Binding an antibody Fv to a DUF4314 domain-containing protein

A tyrosine on a β-strand was the most distinctive residue of this site, offering a binder both an aromatic face and a hydroxyl group. It belonged to the target, a DUF4314 domain-containing protein from Bacillota, whose sequence here may represent a single domain. All structures and binding effects described were computed, and none was measured.

Target sequence: MIDEVTAGAKVKLREKISDSVPVGSIATVLYIDDLDNVFIEWVSNGRLTSFSKKNFKSLFDMAG

Starting Fv: VH: EVQLVQSGGGLVQPGRSLRLSCTASGFTFSDYEMSWVRQAPGKGLEWVGFIRIKVFSYTTEYAASVKGRFTISRDDSKSIAYLQMNSLKTEDTAVYYCTRIRPTLDYWGQGTLVTVSS VL: DVVMTQSPLSLPVTPGEPASISCRSSQSSQTFDGIYYLDWYLQKPGQSPQLLIYLASNRYSGVPDRFSGSGSGTDFTLKISRVEAEDVGVYYCMQLDVNLRYTFGPGTKVDIK

Structure prediction before any mutation:
């Protein structure tokens, strides 16, 4: 469970969220906004996705 | 308080180059990505590009209208963002704003006029 | 490429009356959780733009309660419940898309009639 996250952190998806993003996909944290939404960029395609902090913690593990 | 103070504008001939500076204070500059937005006289806002922070290797993105001609850079030790504008065209005439990203454009500089005219 | 439109482009208002500005994007910015990267900016005469609303509906710090944002998908609205003289200026919507590109709408000029 991710307790604290900062820009530049690498994270790995542990649960399916869509048909187009496989479990195990790696993303980089870009921003955490003033509402604690976590913005990530998928390594595979460079696209931006954001999550509430609650959902981010439940869906991702630190990848190092 | 957050401040973005701009300098470097002026009148230049087409085909020439100009570098704009944006000096930041009141926040940890190296933690924030920076953007440039321009506004032609009497017209709306147009995004120019941005530069990422050191952890992302200072990578940049540009609008199609300036890609290949403009280069964004930064000096984190001086808290300055730069816009290098090469091969200037009359349609580049605008007020240029630097902005701070998170991921909204929450703070804007005062603007710097660049006039490209023969 | 994302295309942004705004309606109306010119909005004469009477102080104390409500105002409403529409913004439409050719492409949704929606991410997981239904978060839309759609902002509203105000440029008062002679000034730099300032952030009013971010993520479609969140007022930026210091922005009066009379400003509100709403919408989803590709259609968004900025409302001013009671226009004040200091609200004169040009209002721009802006979308950050999934390819990290920023696109502004053409602007809506709000002026006292």
């Amino acid at each position: 469970m991710i307790d604290e996250v900062t820009a530049g952190a690498k994270v790995k998806l542990r649960e399916k969220i869509s048909d187009s993003v496989p479990v195990g996909s790696i993303a980089t944290v870009l921003y955490i906004d003033d509402l604690d939404n976590v913005f990530i960029e998928w390594v595979s395609n460079g696209r931006l996705t954001s999550f509430s902090k609650k959902n981010f913690k439940s869906l991702f593990d630190m990848a190092g | 308080e957050v401040q973005l103070v701009q300098s470097g504008g002026g009148l230049v001939q087409p085909g020439r180059s100009l570098r704009l500076s944006c000096t930041a204070s009141g926040f940890t500059f190296s933690d924030y990505e920076m953007s440039w937005v321009r506004q032609a006289p009497g017209k709306g806002l147009e995004w120019v590009g941005f530069i990422r922070i050191k952890v992302f290797s200072y990578t940049t993105e540009y609008a199609a209208s300036v890609k290949g001609r403009f280069t964004i850079s930064r000096d984190d030790s001086k808290s300055i963002a730069y816009l290098q504008m090469n091969s200037l065209k009359t349609e580049d005439t605008a007020v240029y704003y630097c902005t701070r990203i998170r991921p909204t454009l929450d703070y804007w500089g005062q603007g710097t006029l660049v006039t490209v005219s023969s | 490429d994302v295309v942004m439109t705004q309606s109306p482009l010119s909005l004469p208002v009477t102080p104390g009356e409500p105002a409403s500005i529409s913004c439409r994007s050719s492409q949704s910015s929606q991410t997981f959780d239904g978060i839309y990267y759609l902002d509203w900016y105000l440029q008062k005469p002679g000034q730099s733009p300032q952030l009013l609303i971010y993520l479609a509906s969140n007022r930026y710090s210091g922005v009066p309660d009379r400003f509100s944002g709403s919408g989803s998908g590709t259609d968004f609205t900025l409302k001013i419940s009671r226009v004040e003289a200091e609200d004169v200026g040009v209002y721009y919507c802006m979308q950050l898309d999934v390819n990290l590109r920023y696109t502004f709408g053409p602007g809506t000029k709000v002026d006292i009639k």

HC and LC denote the binder's heavy and light chains, each numbered sequentially. In the starting model the tyrosine, target Y31, lay against HC E33, I101 and P103 and was hydrogen-bonded to HC E33. HC R52 formed a salt bridge with target E41, while the light chain covered target F39, the strand running from R47 to F51, and the nearby N55 and L59. Each variant was compared with its parent, the best design up to that point.

Variant 1. When LC Y37L was put into the binder, predicted affinity for the target rose sharply. The tyrosine, in CDR-L1, had rested against target F39, L48 and S50 and formed a hydrogen bond with S50. Leucine gave up S50 but kept both hydrophobic partners. Along the same loop, LC F32 gained contact with target N55, and LC D33 gained a further hydrogen bond to target S52. A smaller, nonpolar side chain probably suited the F39–L48 surface and let the loop settle closer. This variant became the parent.

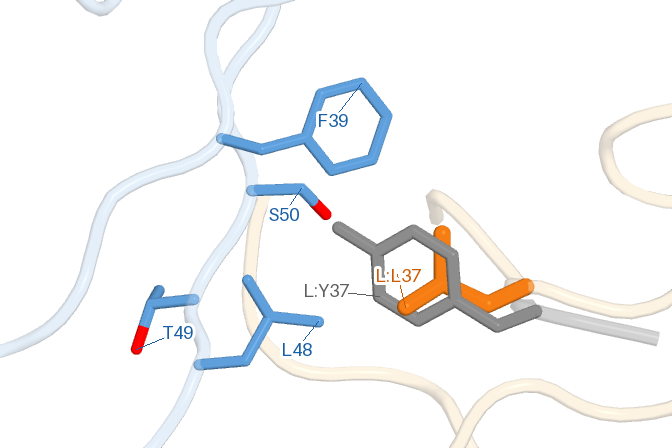
LC Y37L near target F39, L48, T49 and S50, with the old side chain in gray, the new one in orange and target residues in blue. These views use one predicted model apiece and draw its polar contacts as dashes; the text follows the consensus of the predictions, so the two can differ.

Variant 2. In the LC V98F variant, computed recognition of the target was essentially intact. Like valine, phenylalanine at this CDR-L3 position lay against target R47 and made a backbone-to-backbone hydrogen bond with L48. Such a bond needs no particular side chain, which may explain the tolerance. CDR-L1 exchanged some contacts for others along target T49, S50 and N55, with no evident net benefit. The parent was retained.

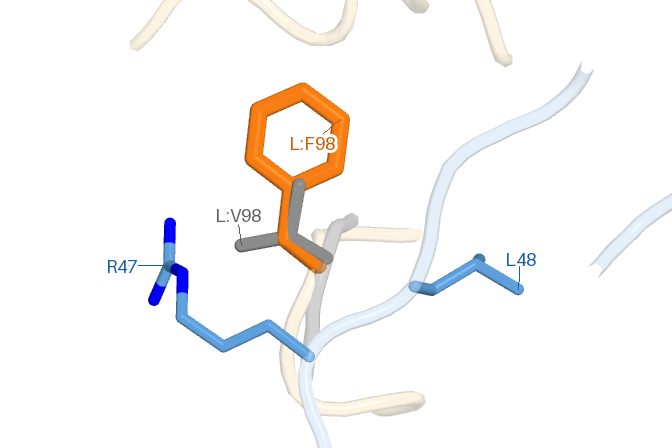
LC V98F beside target R47 and L48.

Variant 3. In terms of predicted binding, HC R102Y made the binder far inferior to the parent. The arginine, in CDR-H3, had donated a hydrogen bond to the backbone of target I32 and formed a salt bridge with D34. The tyrosine variant could not be placed reliably on the target, so its contacts were unknown. A rigid, neutral ring was plausibly a poor substitute for a flexible cation beside the acidic target residues D33 and D34. The edit was discarded.

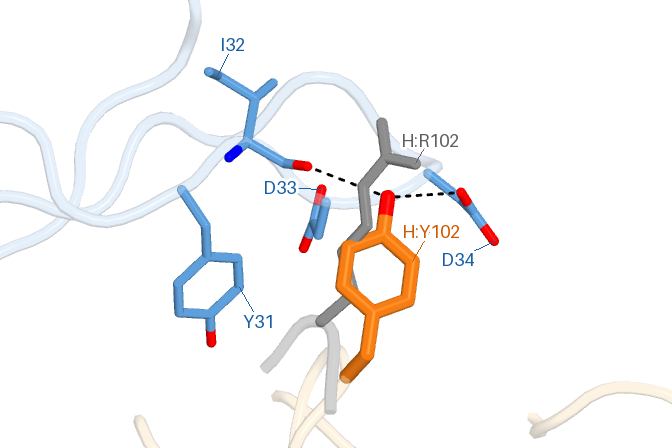
HC R102Y with target Y31, I32, D33 and D34.

Variant 4. Under LC I35F, predicted affinity for the target went down steeply. Isoleucine had nestled among target N37, S50 and F51, whereas phenylalanine reached only N37. LC T31 also lost its contact with target T49 and its hydrogen bond to the S50 backbone. The ring apparently did not fit the space that the branched aliphatic side chain had filled, and it may have displaced neighboring parts of CDR-L1. Isoleucine stayed.

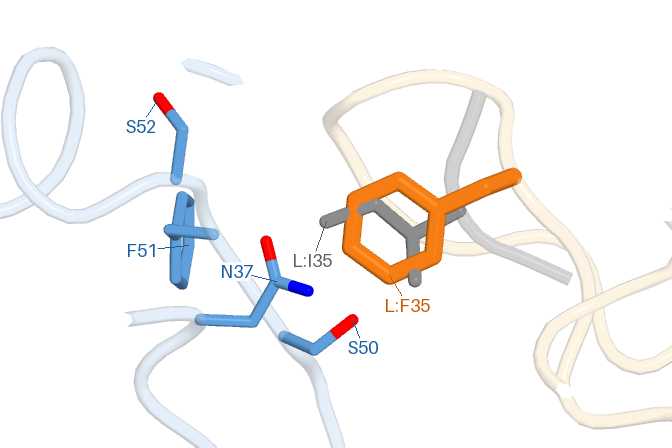
LC I35F among target N37, S50, F51 and S52.

Variant 5. With HC V55A, the binder was predicted to hold the target less firmly. Valine, in CDR-H2, had sat against target G8, which alanine only grazed. Glycine has no side chain to extend toward a partner, so the binder must supply the reach, and a single methyl group was probably too short. The edit was not kept.

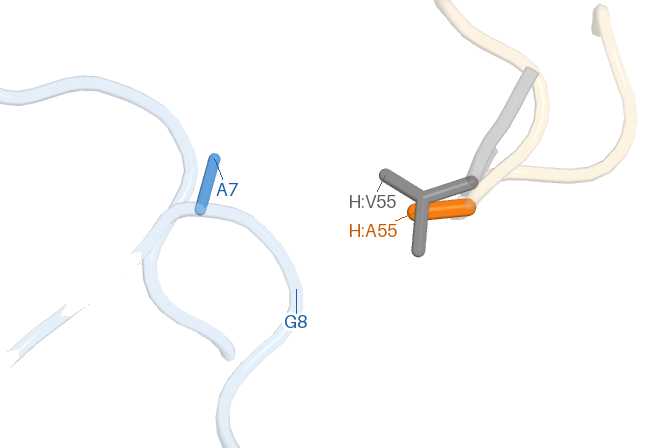
HC V55A opposite target A7 and G8.

Variant 6. The LC N58L variant bound the target more weakly, according to the prediction. In the parent, this CDR-L2 asparagine made only glancing contact with target L35, and the leucine came no closer. Placing one leucine near another therefore created no real hydrophobic contact. The contacts did not explain the decline, and the parent stood.

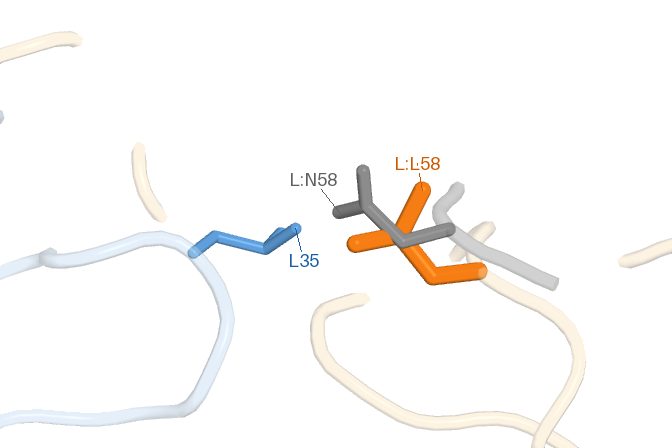
LC N58L near target L35.

Variant 7. When HC R102N was introduced, predicted affinity for the target fell sharply. As with tyrosine, no dependable arrangement of the complex emerged to replace the one in which arginine engaged the target I32 backbone and D34. Asparagine is small and can donate hydrogen bonds, so neither avoiding bulk nor offering a donor seemed sufficient. Both replacements lacked arginine's positive charge and long, flexible chain. Arginine was retained.

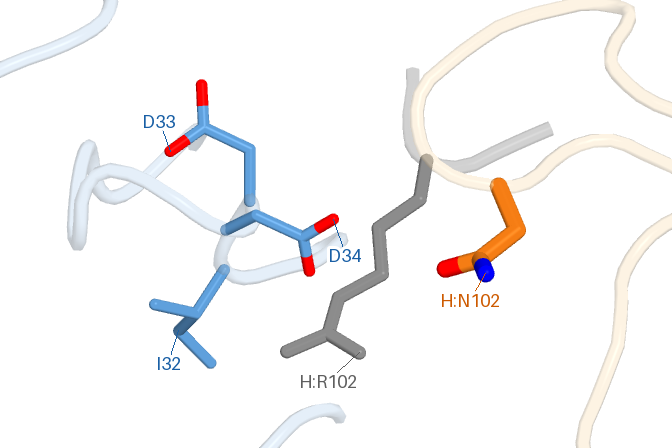
HC R102N with target I32, D33 and D34.

Variant 8. In the HC I101Y variant, modelled recognition of the target was poorer. The CDR-H3 isoleucine had leaned on target Y31. Tyrosine kept that contact and added a hydrogen bond, and HC R102 also came against Y31. However, HC E33 lost all contact with Y31, including its hydrogen bond, and LC T31 lost its bond to the target S50 backbone. The larger residue seemed to have displaced an existing partner of Y31, at a net cost. The edit was dropped.

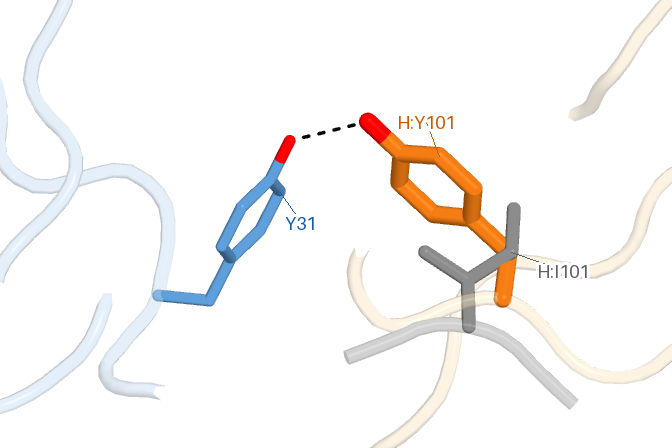
HC I101Y against target Y31.

Variant 9. In terms of predicted binding, LC F32L + LC Y54W left the binder on par with the parent. At CDR-L1 position 32, leucine kept target I17 and F51, relinquished N55 and L59, and picked up T49, including a hydrogen bond through its own backbone. At framework position 54, tryptophan extended tyrosine's contact with target L35 to D33 and D34. Meanwhile, LC D33 and I35 lost some packing along target S50 to S52. Gains and losses may have cancelled, but the two edits could not be judged separately. Neither was carried forward.

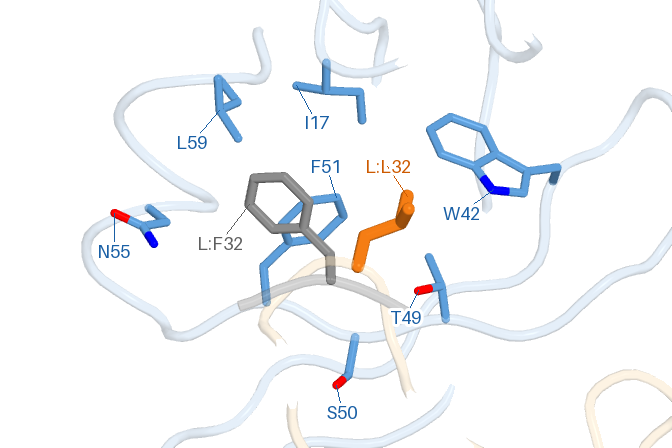
LC F32L with target I17, W42, T49, S50, F51, N55 and L59.

Variant 10. Under HC V55I + LC I35N, computed affinity for the target went down. Although longer than valine, HC I55 merely brushed target A7 and G8. LC N35 formed a hydrogen bond with target N37 but abandoned isoleucine's contacts with S50 and F51. Farther away, the HC E33 hydrogen bond and HC I101 contact with target Y31 disappeared, as did LC T31's contact with T49. Each edited position lost close packing, so either could have contributed. Both edits were set aside.

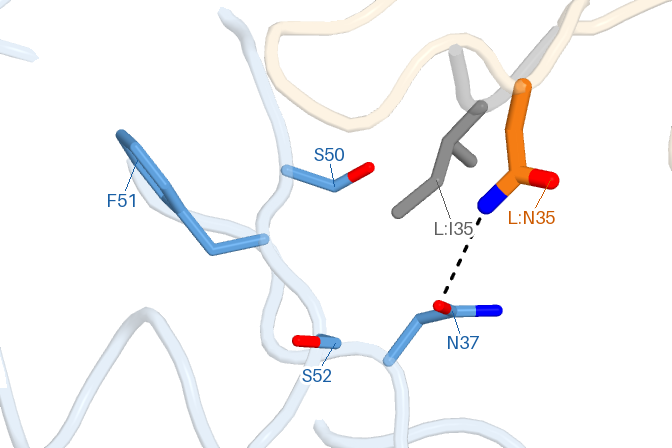
LC I35N among target N37, S50, F51 and S52.

Variant 11. With LC F32Y, the binder was predicted to hold the target more firmly. Tyrosine preserved phenylalanine's contacts with target I17, F51, N55 and L59 and added a backbone-to-backbone hydrogen bond with S50. LC Q30 now paired with the S50 backbone too, and it touched and hydrogen-bonded to T49, while LC T31 gave up T49 and the S50 backbone. The new hydroxyl had no evident target partner, so the benefit probably came indirectly, through better alignment of CDR-L1 with the target strand. This variant became the parent.

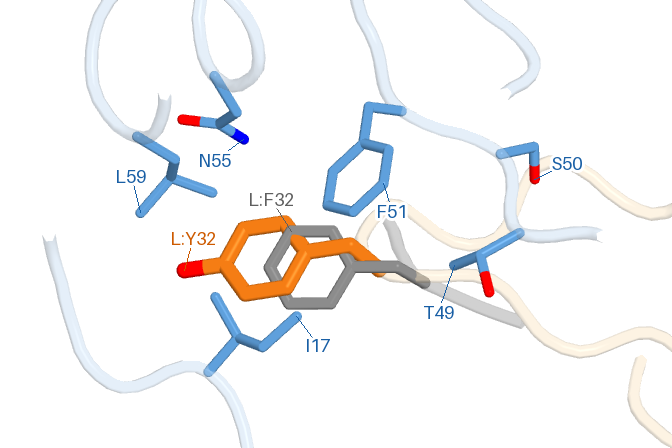
LC F32Y with target I17, T49, S50, F51, N55 and L59.

Variant 12. The HC R102K + LC Y60F variant was predicted to bind the target better. In this parent, HC R102 only skimmed target Y31, I32 and D33, and lysine made just a faint contact with D33. LC position 60, in CDR-L2, had no consistent target contact with either side chain. Lysine preserved a flexible positive charge near the acidic residues, but the contacts did not account for the gain, and neither edit could be credited alone. Both passed into the new parent.

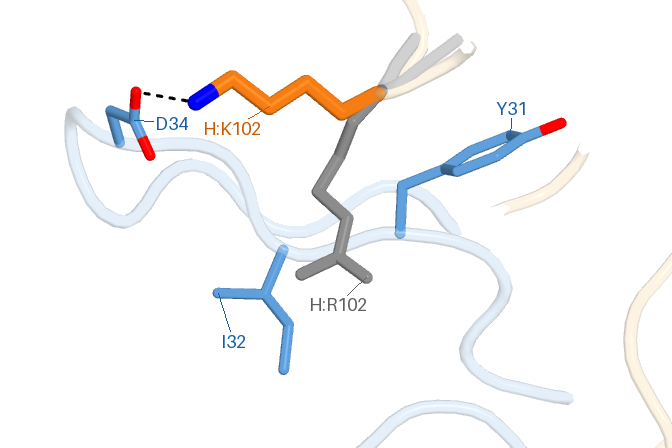
HC R102K near target Y31, I32 and D34.

Variant 13. When HC I101V was put into the binder, predicted affinity for the target held roughly steady. Valine, one carbon shorter, reduced isoleucine's contact with target Y31 to a light touch. Considered alongside HC I101Y, this suggested that the position tolerated a little less bulk more readily than a large polar ring. With no clear gain, the parent kept isoleucine.

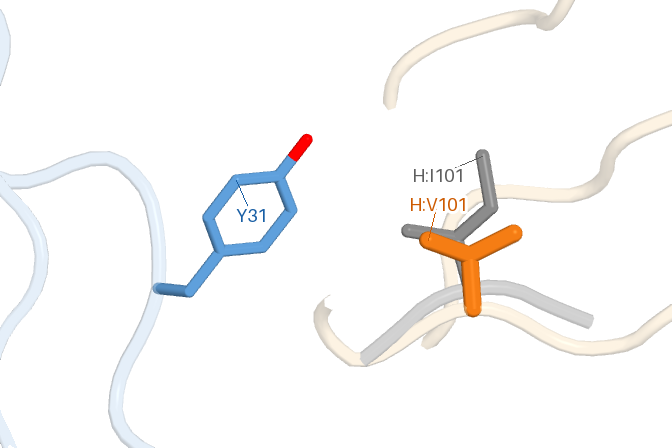
HC I101V against target Y31.

Variant 14. In the HC K102Y variant, computed recognition of the target was much poorer. Lysine had scarcely reached target D33, yet its replacement again left the complex without a trustworthy model. A residue could evidently matter despite little direct contact, perhaps through longer-range attraction to target D33 and D34 or through the shape of CDR-H3. Lysine was kept.

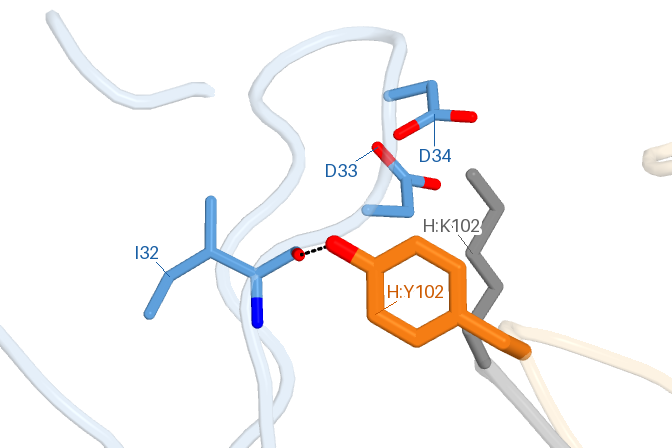
HC K102Y with target I32, D33 and D34.

Variant 15. In terms of predicted binding, LC D33T made the binder far inferior to the parent. The CDR-L1 aspartate had lain against target F51, S52 and N55, hydrogen-bonding to N55 and to both the side chain and backbone of S52. Threonine kept only F51 and bonded instead to the S50 backbone. LC Q30 and I35 lost their backbone hydrogen bonds to target S50, and LC I35 also left F39. A lone hydroxyl probably could not replace a carboxylate that accepted bonds from several directions and steadied the loop. The edit was rejected.

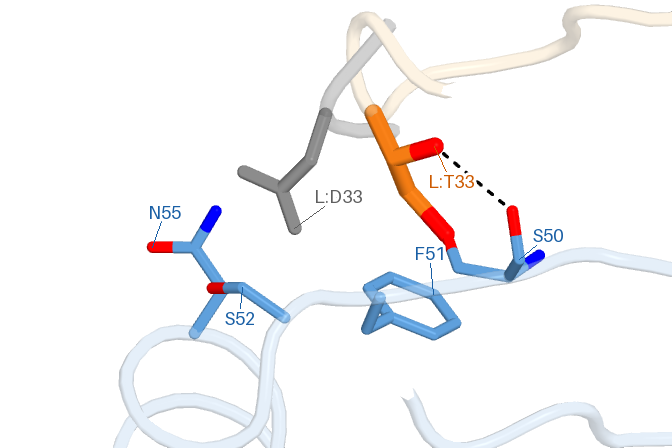
LC D33T with target S50, F51, S52 and N55.

The best design overall was variant 12, which combined LC Y37L + LC F32Y + HC R102K + LC Y60F. It was predicted to bind far better than the starting Fv, with moderate confidence in the modelled interface.

Final Fv: VH: EVQLVQSGGGLVQPGRSLRLSCTASGFTFSDYEMSWVRQAPGKGLEWVGFIRIKVFSYTTEYAASVKGRFTISRDDSKSIAYLQMNSLKTEDTAVYYCTRIKPTLDYWGQGTLVTVSS VL: DVVMTQSPLSLPVTPGEPASISCRSSQSSQTYDGIYLLDWYLQKPGQSPQLLIYLASNRFSGVPDRFSGSGSGTDFTLKISRVEAEDVGVYYCMQLDVNLRYTFGPGTKVDIK

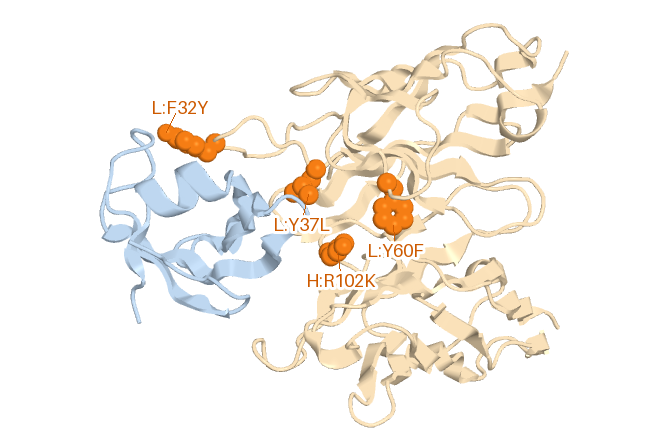
The whole final complex, with the target in pale blue, the binder in pale orange and side chains that differ from the start as orange spheres.

The predictions favored a binder whose CDR-L1 fitted closely along target T49 to S52, with backbone hydrogen bonds to S50. That loop did best with leucine at LC 37 against target F39 and L48, isoleucine at LC 35 beside N37 and F51, tyrosine at LC 32 over I17, F51 and L59, and aspartate at LC 33 bonded to S52 and N55. On the heavy chain, the models favored lysine or arginine at HC 102 near target D33 and D34, a modest aliphatic residue at HC 101 that left room for HC E33 at target Y31, and valine at HC 55 against G8. The HC R52 salt bridge to target E41 and the packing of HC F56 against T28 and L30 were present at both start and finish, but went untested.

The predictions argued most strongly against tyrosine or asparagine at HC 102, phenylalanine at LC 35, threonine at LC 33 and the original tyrosine at LC 37. Alanine at HC 55, tyrosine at HC 101 and leucine at LC 58 were also disfavored. Across the site, they favored side chains that fitted without disturbing their neighbors over ones that simply added bulk or another hydrogen bond.